# Editing a minibinder against 8-oxo-dGTP diphosphatase

The target was 8-oxo-dGTP diphosphatase from Actinomycetes.

Target sequence: MAPEPRRDESGFLATYDPRDYDPVAVTVDVVALTIRDDALHVLLVRRGNAPYEGMWALPGGFVQAGGPLQGTGAEDLPDAAVRELAEETGLSAKGGALGRVHLEQLGTYGSPGRDPRMRVISVAYLAFAPELPDPEAGGDAADAAWAPVDALGLSDSGDQRPGTTRRLAFDHARILSDGLERARGKLEYTPLATAFCGGEFTIPELRSVYEAVWGEELHAGNFHRKVLSVPGFVESTGATSDRGGRRGGPRPRLYRAGDARLLHPALLRPSREEEIR

Starting binder: DYLEDLEEYIFDIAFLGFPPIGIKGVVEQVKEILKAYADEEELKELVKDFKKLVKILKKQGEKKEMIKLFEEILKEMKKVRKEKRKEKKKKKQ

Folding the sequences together gives this model.
């Protein structure tokens, strides 16, 4: 809590008009990622108003200030992020699918001119979950969509290839690129990928999660070795899957998530392994 | 897919422990599976992939028993492949 101003300062505060200064607004934007059809998807909304009318954007909006004109209560940044995501998906934040979402602050974006309306600083969040419903459940389906990340023409620098169908407004392509890298890194250093599997799973099922998020194919045998080499990542259940075994071959074993909170050693993307070496 | 299942099975054994038949028993079991179910082209791909895996295992400093297991299976794969190639030539006559 901030200390209370001294009594002699209340005269200053009574005559202080913040409208004498150029305003700065704060928004939140959410990089909401999920896996659909074995590929990474991001939630996008179509803008109905200027600026960038008709273009696509990340879910988000202005943080509620809570002044006399806004009704009850100001909100904090994480609450704004959850609210904006809930509004676009129609999901209840309380105890619903949003309660199972991994949510973390991604970064702060304050480049001058990023919003042509005024000086706007965005606090971006990454929301990552194994399964999220179609937007039609909570809103106008024509105004929101799960877009395959591979179809967005994103470069490592956060630019979109010219001619890409879903053009992103503001600096949202950069925000999305940063969110993708954050999500991909989380799979390298944490057991998060197991949350995208059932309670019991095969290593090929786990590999499919990595392939979808990283956007590259993995060598099955080497991936299997790396997974089993990481203490506490997965545990054998002692059972085998009903899948496989055709042509007399062995059935895959079933695993479950172990107790590790971090992967040590990390399970690096193939391109990063080559770079480090 | 068949290739992936076999490699994963061998890694499971190497990490989770050998059955009572030991290394020699596992090698013989894999050999019999290959003789019964793999064709010559599948064996060609397995040999190529196992050569790569043995290199990786040695470079990474994996356990001596794991490397030996893969090396012995690789030797048997080559023998089975030779037998399948000879059988293929006989049938063409």
């Amino acid at each position: 809590m901030a200390p209370e101003p001294r009594r002699d300062e209340s005269g200053f505060l009574a005559t202080y008009d913040p409208r004498d200064y150029d305003p700065v607004a704060v928004t939140v934007d959410v990089v909401a990622l999920t896996i659909r059809d074995d590929a990474l998807h991001v939630l996008l909304v179509r803008r109905g108003n200027a600026p960038y009318e008709g273009m696509w954007a990340l879910p988000g909006g202005f943080v509620q200030a809570g002044g006399p004109l806004q009704g009850t209560g100001a909100e904090d940044l994480p609450d704004a992020a959850v609210r904006e995501l809930a509004e676009e998906t129609g999901l209840s934040a309380k105890g619903g699918a949003l309660g199972r979402v991994h949510l973390e602050q991604l970064g702060t974006y304050g480049s001058p001119g990023r919003d042509p309306r005024m000086r706007v600083i965005s606090v971006a969040y990454l929301a990552f979950a194994p399964e999220l419903p179609d937007p039609e459940a909570g809103g106008d389906a024509a105004d929101a969509a799960w877009a395959p990340v591979d179809a967005l023409g994103l470069s490592d620098s956060g630019d979109q290839r010219p001619g890409t169908t879903r053009r992103l407004a503001f600096d949202h392509a950069r925000i999305l690129s940063d969110g993708l890298e954050r999500a991909r890194g989380k799979l390298e250093y944490t057991p998060l990928a197991t949350a995208f599997c059932g309670g019991e799973f095969t290593i090929p099922e786990l590999r499919s999660v990595y392939e979808a998020v990283w956007g590259e194919e993995l060598h099955a045998g080497n991936f299997h070795r790396k997974v089993l080499s990481v203490p506490g990542f997965v545990e054998s259940t002692g059972a085998t899957s009903d899948r496989g075994g055709r042509r007399g071959g062995p059935r895959p074993r079933l695993y479950r998530a172990g107790d590790a909170r971090l992967l040590h050693p990390a399970l690096l993307r193939p391109s990063r392994e080559e770079e480090i070496r | 897919d068949y290739l992936e299942d076999l490699e994963e099975y061998i890694f499971d054994i190497a990490f989770l422990g050998f059955p009572p038949i030991g290394i020699k028993g596992v090698v013989e079991q894999v050999k019999e599976i290959l003789k019964a179910y793999a064709d010559e082209e599948e064996l060609k791909e397995l040999v190529k992939d196992f050569k790569k895996l043995v290199k990786i295992l040695k470079k990474q400093g994996e356990k001596k028993e794991m490397i030996k297991l893969f090396e012995e299976i690789l030797k048997e794969m080559k023998k089975v492949r030779k037998e399948k190639r000879k059988e293929k030539k006989k049938k063409k006559q």

None of these binders was made or tested, so every structure and binding effect is a prediction.

## Round 1: Tyr37→Phe

Tyr37, in the binder's second helix, lay against the target's Arg247 and Gly248 and hydrogen-bonded to Arg247 through its own backbone. Owing to Tyr37→Phe, the predicted complex weakened sharply, and the starting design remained the baseline.

The variant had no reliable placement on the target. Phenylalanine keeps both the ring and the backbone, so the contacts do not explain why losing a hydroxyl cost so much.

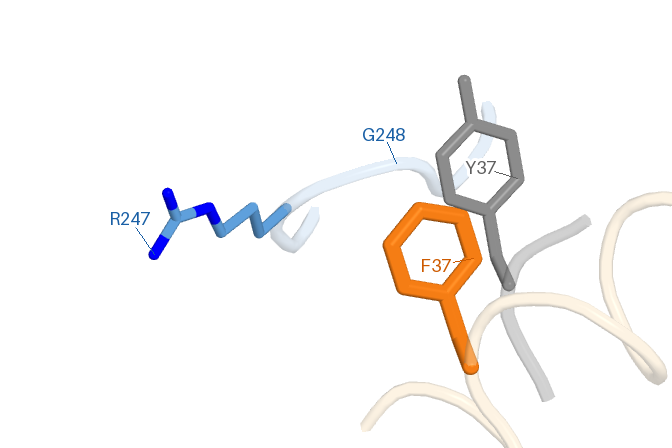
Tyr37→Phe beside Arg247 and Gly248, with the old side chain gray, the new one orange and target residues blue. Each close-up shows one of several predicted models, with close polar atoms joined by dashes; the description keeps to bonds found in a majority of the models.

## Round 2: Glu4→Pro, Asp12→Pro, Asp49→Glu, Gln60→Thr

In the first helix, Glu4 formed a salt bridge with target Arg207, and Asp12 hydrogen-bonded to target His224 and Tyr255. In the third, Asp49 hydrogen-bonded to target His219, while Gln60 grazed target Arg225 and Arg277. After these four edits, the predicted affinity was far lower, and they were dropped.

No dependable complex emerged. The prolines are plausible culprits, since they disrupt helices and replaced two interacting acids, but neither was tried alone.

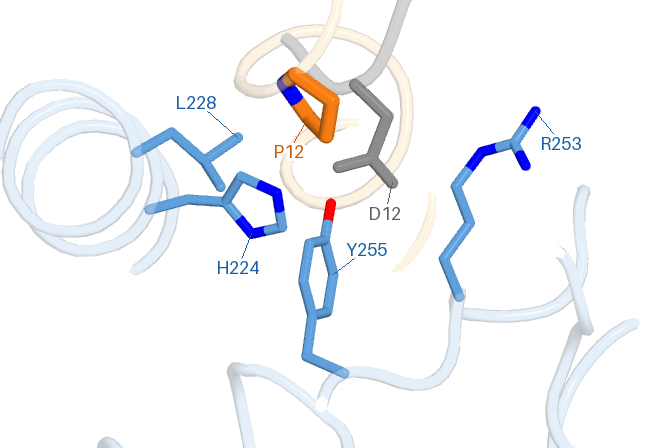
Asp12→Pro with target His224, Leu228, Arg253 and Tyr255.

## Round 3: Gln60→Asp

Gln60 sat at the fringe of two target arginines, Arg225 and Arg277. Carrying Gln60→Asp, the binder formed a much stronger predicted interaction than the baseline did, and took its place.

Asp60 made a salt bridge with Arg225, and the binder's Tyr2 and Lys52 picked up packing against target Gly249 and Ile276, respectively. A negative charge probably suited this positive patch better than a neutral amide.

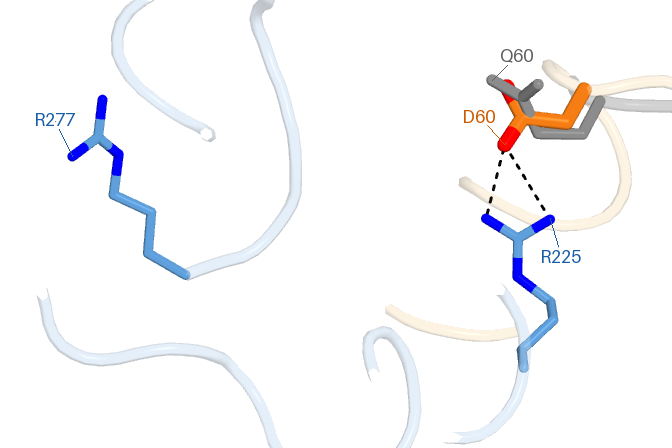
Gln60→Asp with target Arg225 and Arg277.

## Round 4: Phe11→Trp, Leu16→Met, Ile33→Phe

In the first helix, Phe11 rested on target Gly221 and Arg225, and Leu16 on target Ser236 and Arg253. Ile33, in the second, had no lasting contact. So here was the deal with this variant: it was predicted to bind worse, and the baseline stood.

Trp11 spread across target His219, Ala220, Gly221 and His224, and Phe33 reached target Pro250. However, Met16 only brushed the target, and the binder's Phe15 lost its packing on target Leu228. The bigger rings may have gained contact at the expense of the existing fit.

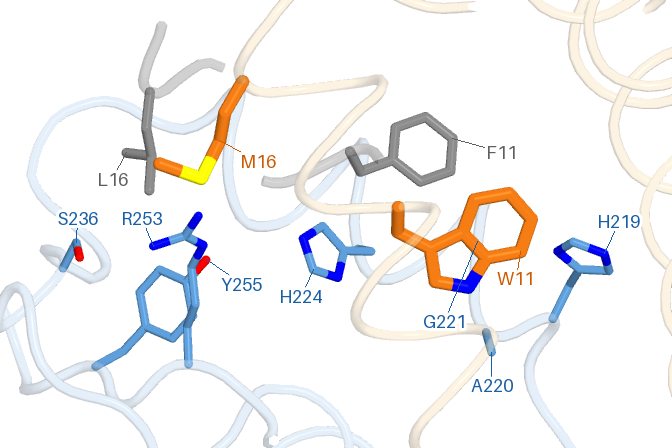
Phe11→Trp and Leu16→Met with target His219, Gly221, His224, Ser236 and Arg253.

## Round 5: Glu8→Arg, Leu16→Arg, Leu53→Val

Glu8, in the first helix, paired with target Arg207. Leu16 packed against target Ser236 and Arg253, and Leu53, in the third helix, against target His219. When these edits were applied, modelled contact with the target weakened severely, so none was kept.

The binder found no convincing position. Both new arginines would have faced target arginines, making repulsion a likely cause, though the shorter valine may have contributed.

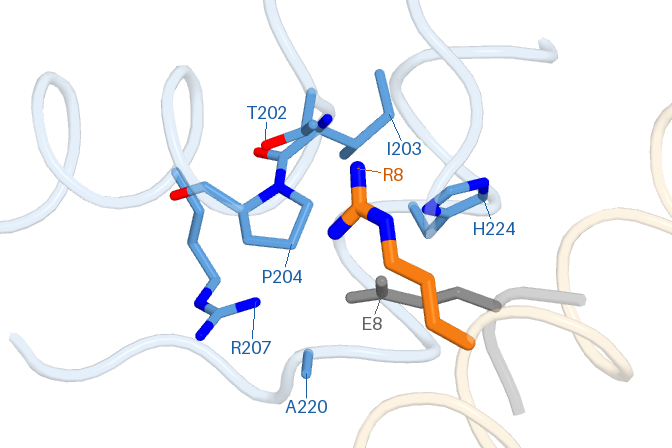
Glu8→Arg with target Pro204, Arg207 and His224.

## Round 6: Tyr9→Ser, Leu53→Glu, Glu62→Gln

Tyr9, in the first helix, lay on target Pro250, and Leu53 on target His219. Glu62, in a loop, formed a salt bridge with target Arg225. Owing to the three edits, the computed complex became far weaker, and the baseline was unchanged.

Its arrangement was too uncertain to read contacts from. Shrinking one packing residue, charging another and neutralizing a salt bridge could each have hurt.

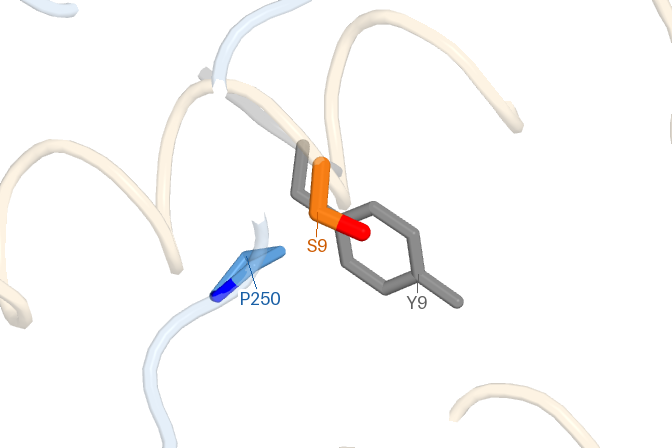
Tyr9→Ser with target Pro250.

## Round 7: Asp5→Glu, Glu8→Lys, Tyr9→Leu, Asp60→Asn

Asp5, in the first helix, paired with target Arg246, Glu8 with target Arg207, and Asp60 with target Arg225. Tyr9 covered target Pro250. After these edits, the expected affinity was much lower, and the variant was set aside.

No trustworthy binding geometry appeared. Reversing the charge at position 8 and removing it at 60 probably cost two salt bridges, although individual effects could not be separated.

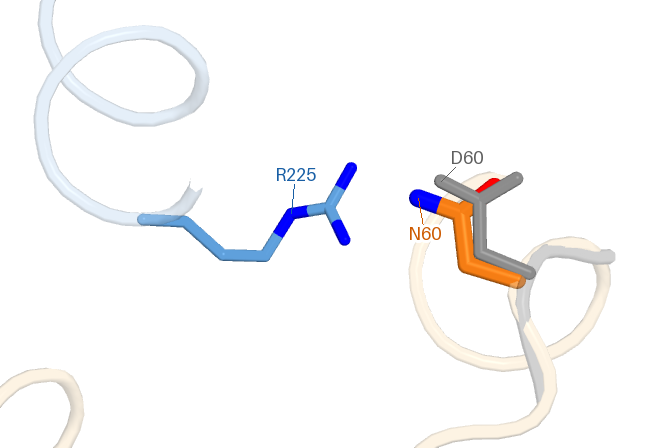
Asp60→Asn with target Arg225.

## Round 8: Asp5→Met, Tyr9→Glu, Lys59→His

Asp5 had its salt bridge to target Arg246, and Tyr9 its packing on target Pro250. Lys59, in the third helix, held no steady contact. Carrying these edits, the binder made a stronger predicted interaction and became the new baseline.

The binder shifted on the target. Met5 settled against target Pro250 and Pro252, while Glu9 kept the Pro250 contact and hydrogen-bonded to the backbone of target Arg251. His59 packed and hydrogen-bonded with target Arg277. A closer fit to the proline-rich loop may have helped, but no edit could claim sole credit.

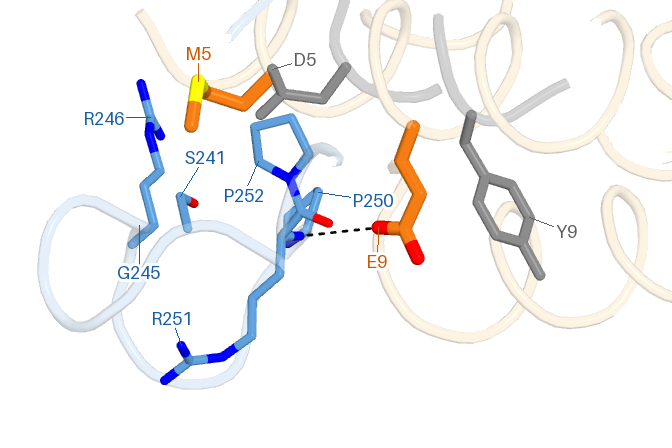
Asp5→Met and Tyr9→Glu with target Arg246, Pro250, Arg251 and Pro252.

## Round 9: Glu7→Asp, Glu9→Asp, Lys52→Arg, Ile56→Leu

Glu7 skimmed target Ala220, and Glu9 held target Pro250 and Arg251. In the third helix, Lys52 and Ile56 leaned on target His219, with Ile56 also meeting target Asn222. So here was the deal with these four edits: predicted binding was far worse, and they were discarded.

The variant could not be placed with confidence. Each swap preserved chemical character, so length and shape may have mattered, with Asp9 perhaps too short to reach the target's backbone.

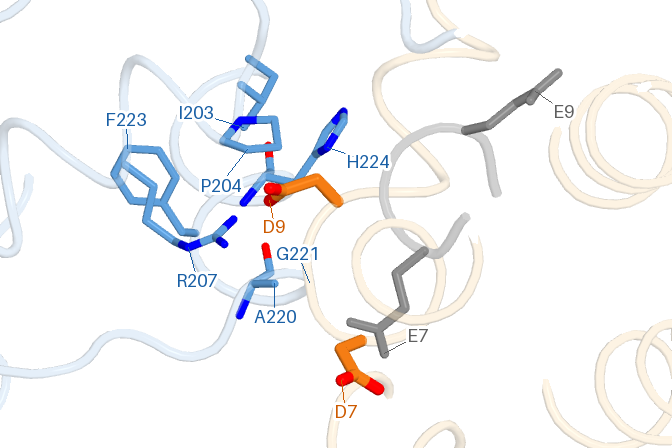
Glu9→Asp and Glu7→Asp with target residues including Arg207, Ala220 and His224.

## Round 10: Asp1→Asn, Glu8→Tyr, Phe15→Tyr

Asp1, at the binder's tip, had no regular partner. Glu8 packed against target Ile203, Pro204 and Pro252 and hydrogen-bonded to target His224. Phe15 sat against target His224, Arg225 and Leu228. When these edits were applied, predicted contact weakened greatly, and the baseline stayed.

The complex was left poorly defined. A bulky ring may have crowded position 8, or the new hydroxyl at 15 may have been unwelcome beside the target's leucine.

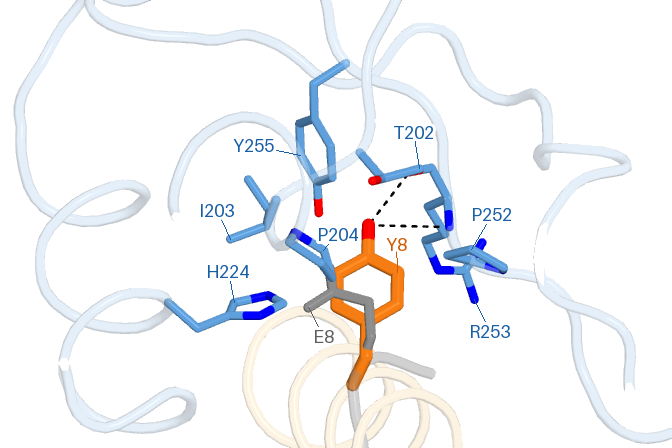
Glu8→Tyr with target Ile203, Pro204, His224 and Pro252.

## Round 11: Met5→Asp

Met5 lay across target Pro250 and Pro252. Owing to Met5→Asp, the modelled complex weakened substantially, and methionine stayed in the baseline.

Asp5 kept Pro252 and hydrogen-bonded to the backbone of target Gly245, but lost Pro250. The binder's Glu9 and Asp12 lost their hydrogen bonds to the backbone of target Arg251 and Arg253, though Asp12 gained a salt bridge with Arg253. Placing an acid one helical turn from Glu9 may have unsettled the grip on this loop.

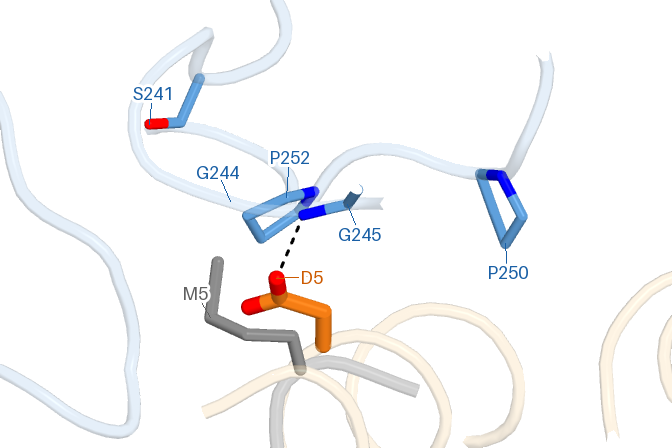
Met5→Asp with target Gly245, Pro250 and Pro252.

## Round 12: Met5→Asp, Glu9→His, Phe11→Tyr, Asp60→Glu

Met5 and Glu9 held the target's loop from Pro250 to Pro252. Phe11 rested on target Ala220, Gly221 and His224, and Asp60 paired with target Arg225 and Arg277. After these edits, the predicted affinity was higher, and all four entered the baseline.

Asp5 touched Pro252, while His9 packed against Pro250 and Arg251 and preserved the backbone hydrogen bond. Tyr11 kept the old ring's partners. Glu60 formed salt bridges with target Arg225 and Lys226, despite lying near target Glu273.

Met5→Asp had hurt on its own, so its companions apparently offset or removed that cost. Perhaps Asp5 was easier to accommodate once position 9 was no longer acidic.

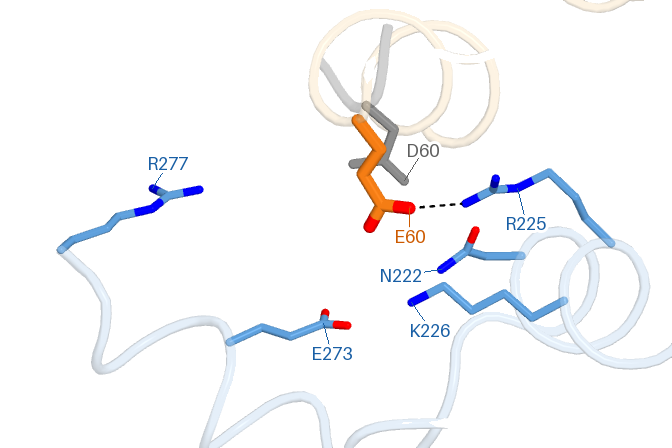
Asp60→Glu with target Arg225, Lys226, Glu273 and Arg277.

## Round 13: Lys90→Arg

Lys90, in the fourth helix, made no sustained contact with the target. Carrying Lys90→Arg, the binder roughly matched the baseline in predicted binding, and the edit was not adopted.

Arg90 also stayed clear, which likely explains the indifference. The binder's His9 lost its packing on target Arg251 at no evident cost.

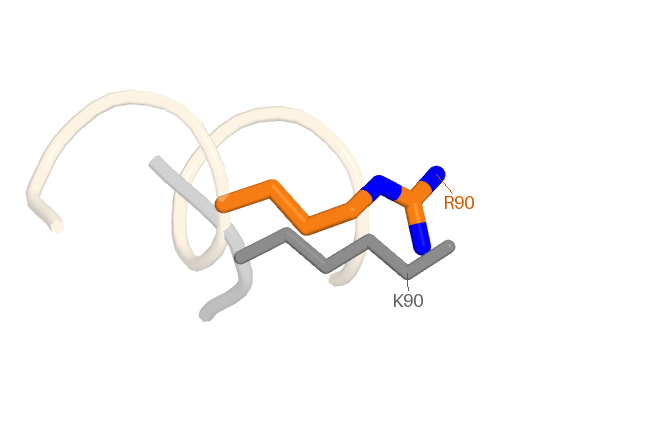
Lys90→Arg, with no target residue near enough to draw.

## Round 14: His59→Arg

His59 by now only grazed target Arg277. So here was the deal with His59→Arg: it was predicted to bind about the same, and histidine stayed.

Arg59 found no stable partner, and His9 again slipped off its packing with target Arg251. Position 59 probably contributed little in this arrangement.

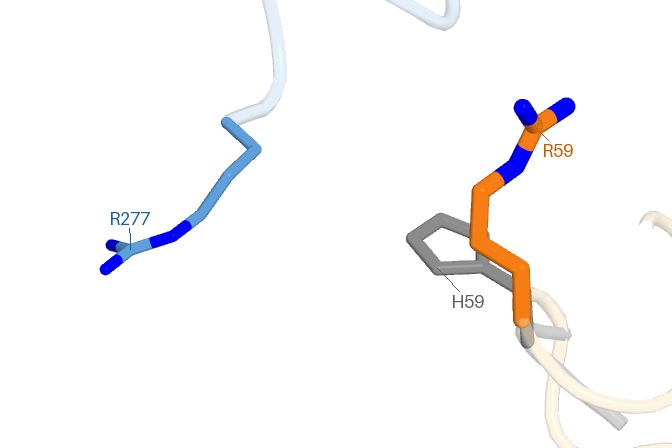
His59→Arg with target Arg277.

## What the predictions favor for this target

The best design came from round 12, with a confidently modelled interface and far better predicted binding than the start. Its net edits were Tyr9→His, Phe11→Tyr, Lys59→His and Gln60→Glu.

Final binder: DYLEDLEEHIYDIAFLGFPPIGIKGVVEQVKEILKAYADEEELKELVKDFKKLVKILKHEGEKKEMIKLFEEILKEMKKVRKEKRKEKKKKKQ

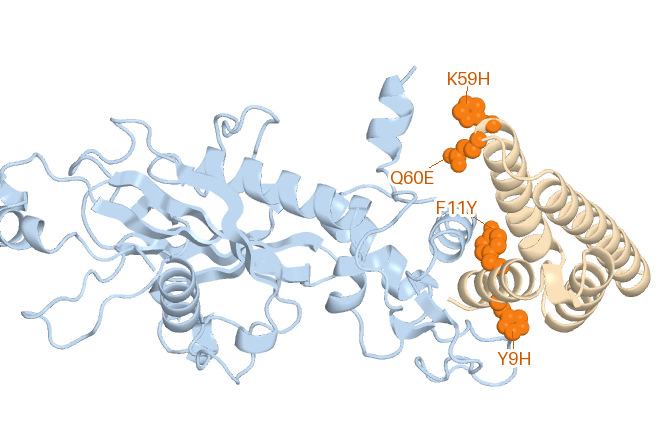
The final complex, with the target pale blue, the binder pale orange and side chains that differ from the start as orange spheres.

The predictions favored acids facing the target's basic residues. The clearest case was an acid at binder position 60, reaching target Arg225 alongside the binder's Glu62. The binder's Glu8 engaged target Arg207 and His224, and its Asp12 engaged target His224, Arg253 and Tyr255.

Packing came from a Phe or Tyr ring at binder position 11 over target Gly221, Phe15 against target Leu228, and Leu16 against target Ser236. The binder's Leu53 and Ile56 covered target His219. At the target's Pro250 loop, the predictions favored keeping Tyr37 and giving position 9 a side chain able to both pack and hydrogen-bond, as His and Glu did. The choice at position 5 seemed to depend on the accompanying edits.

The predictions argued against Phe37 and against Asp5 beside Glu9. Less certainly, since these came in groups, they disfavored prolines in the first helix, positive charges at 8 or 16, and replacing Leu53. Swapping in arginine at 59 or 90 offered no predicted gain.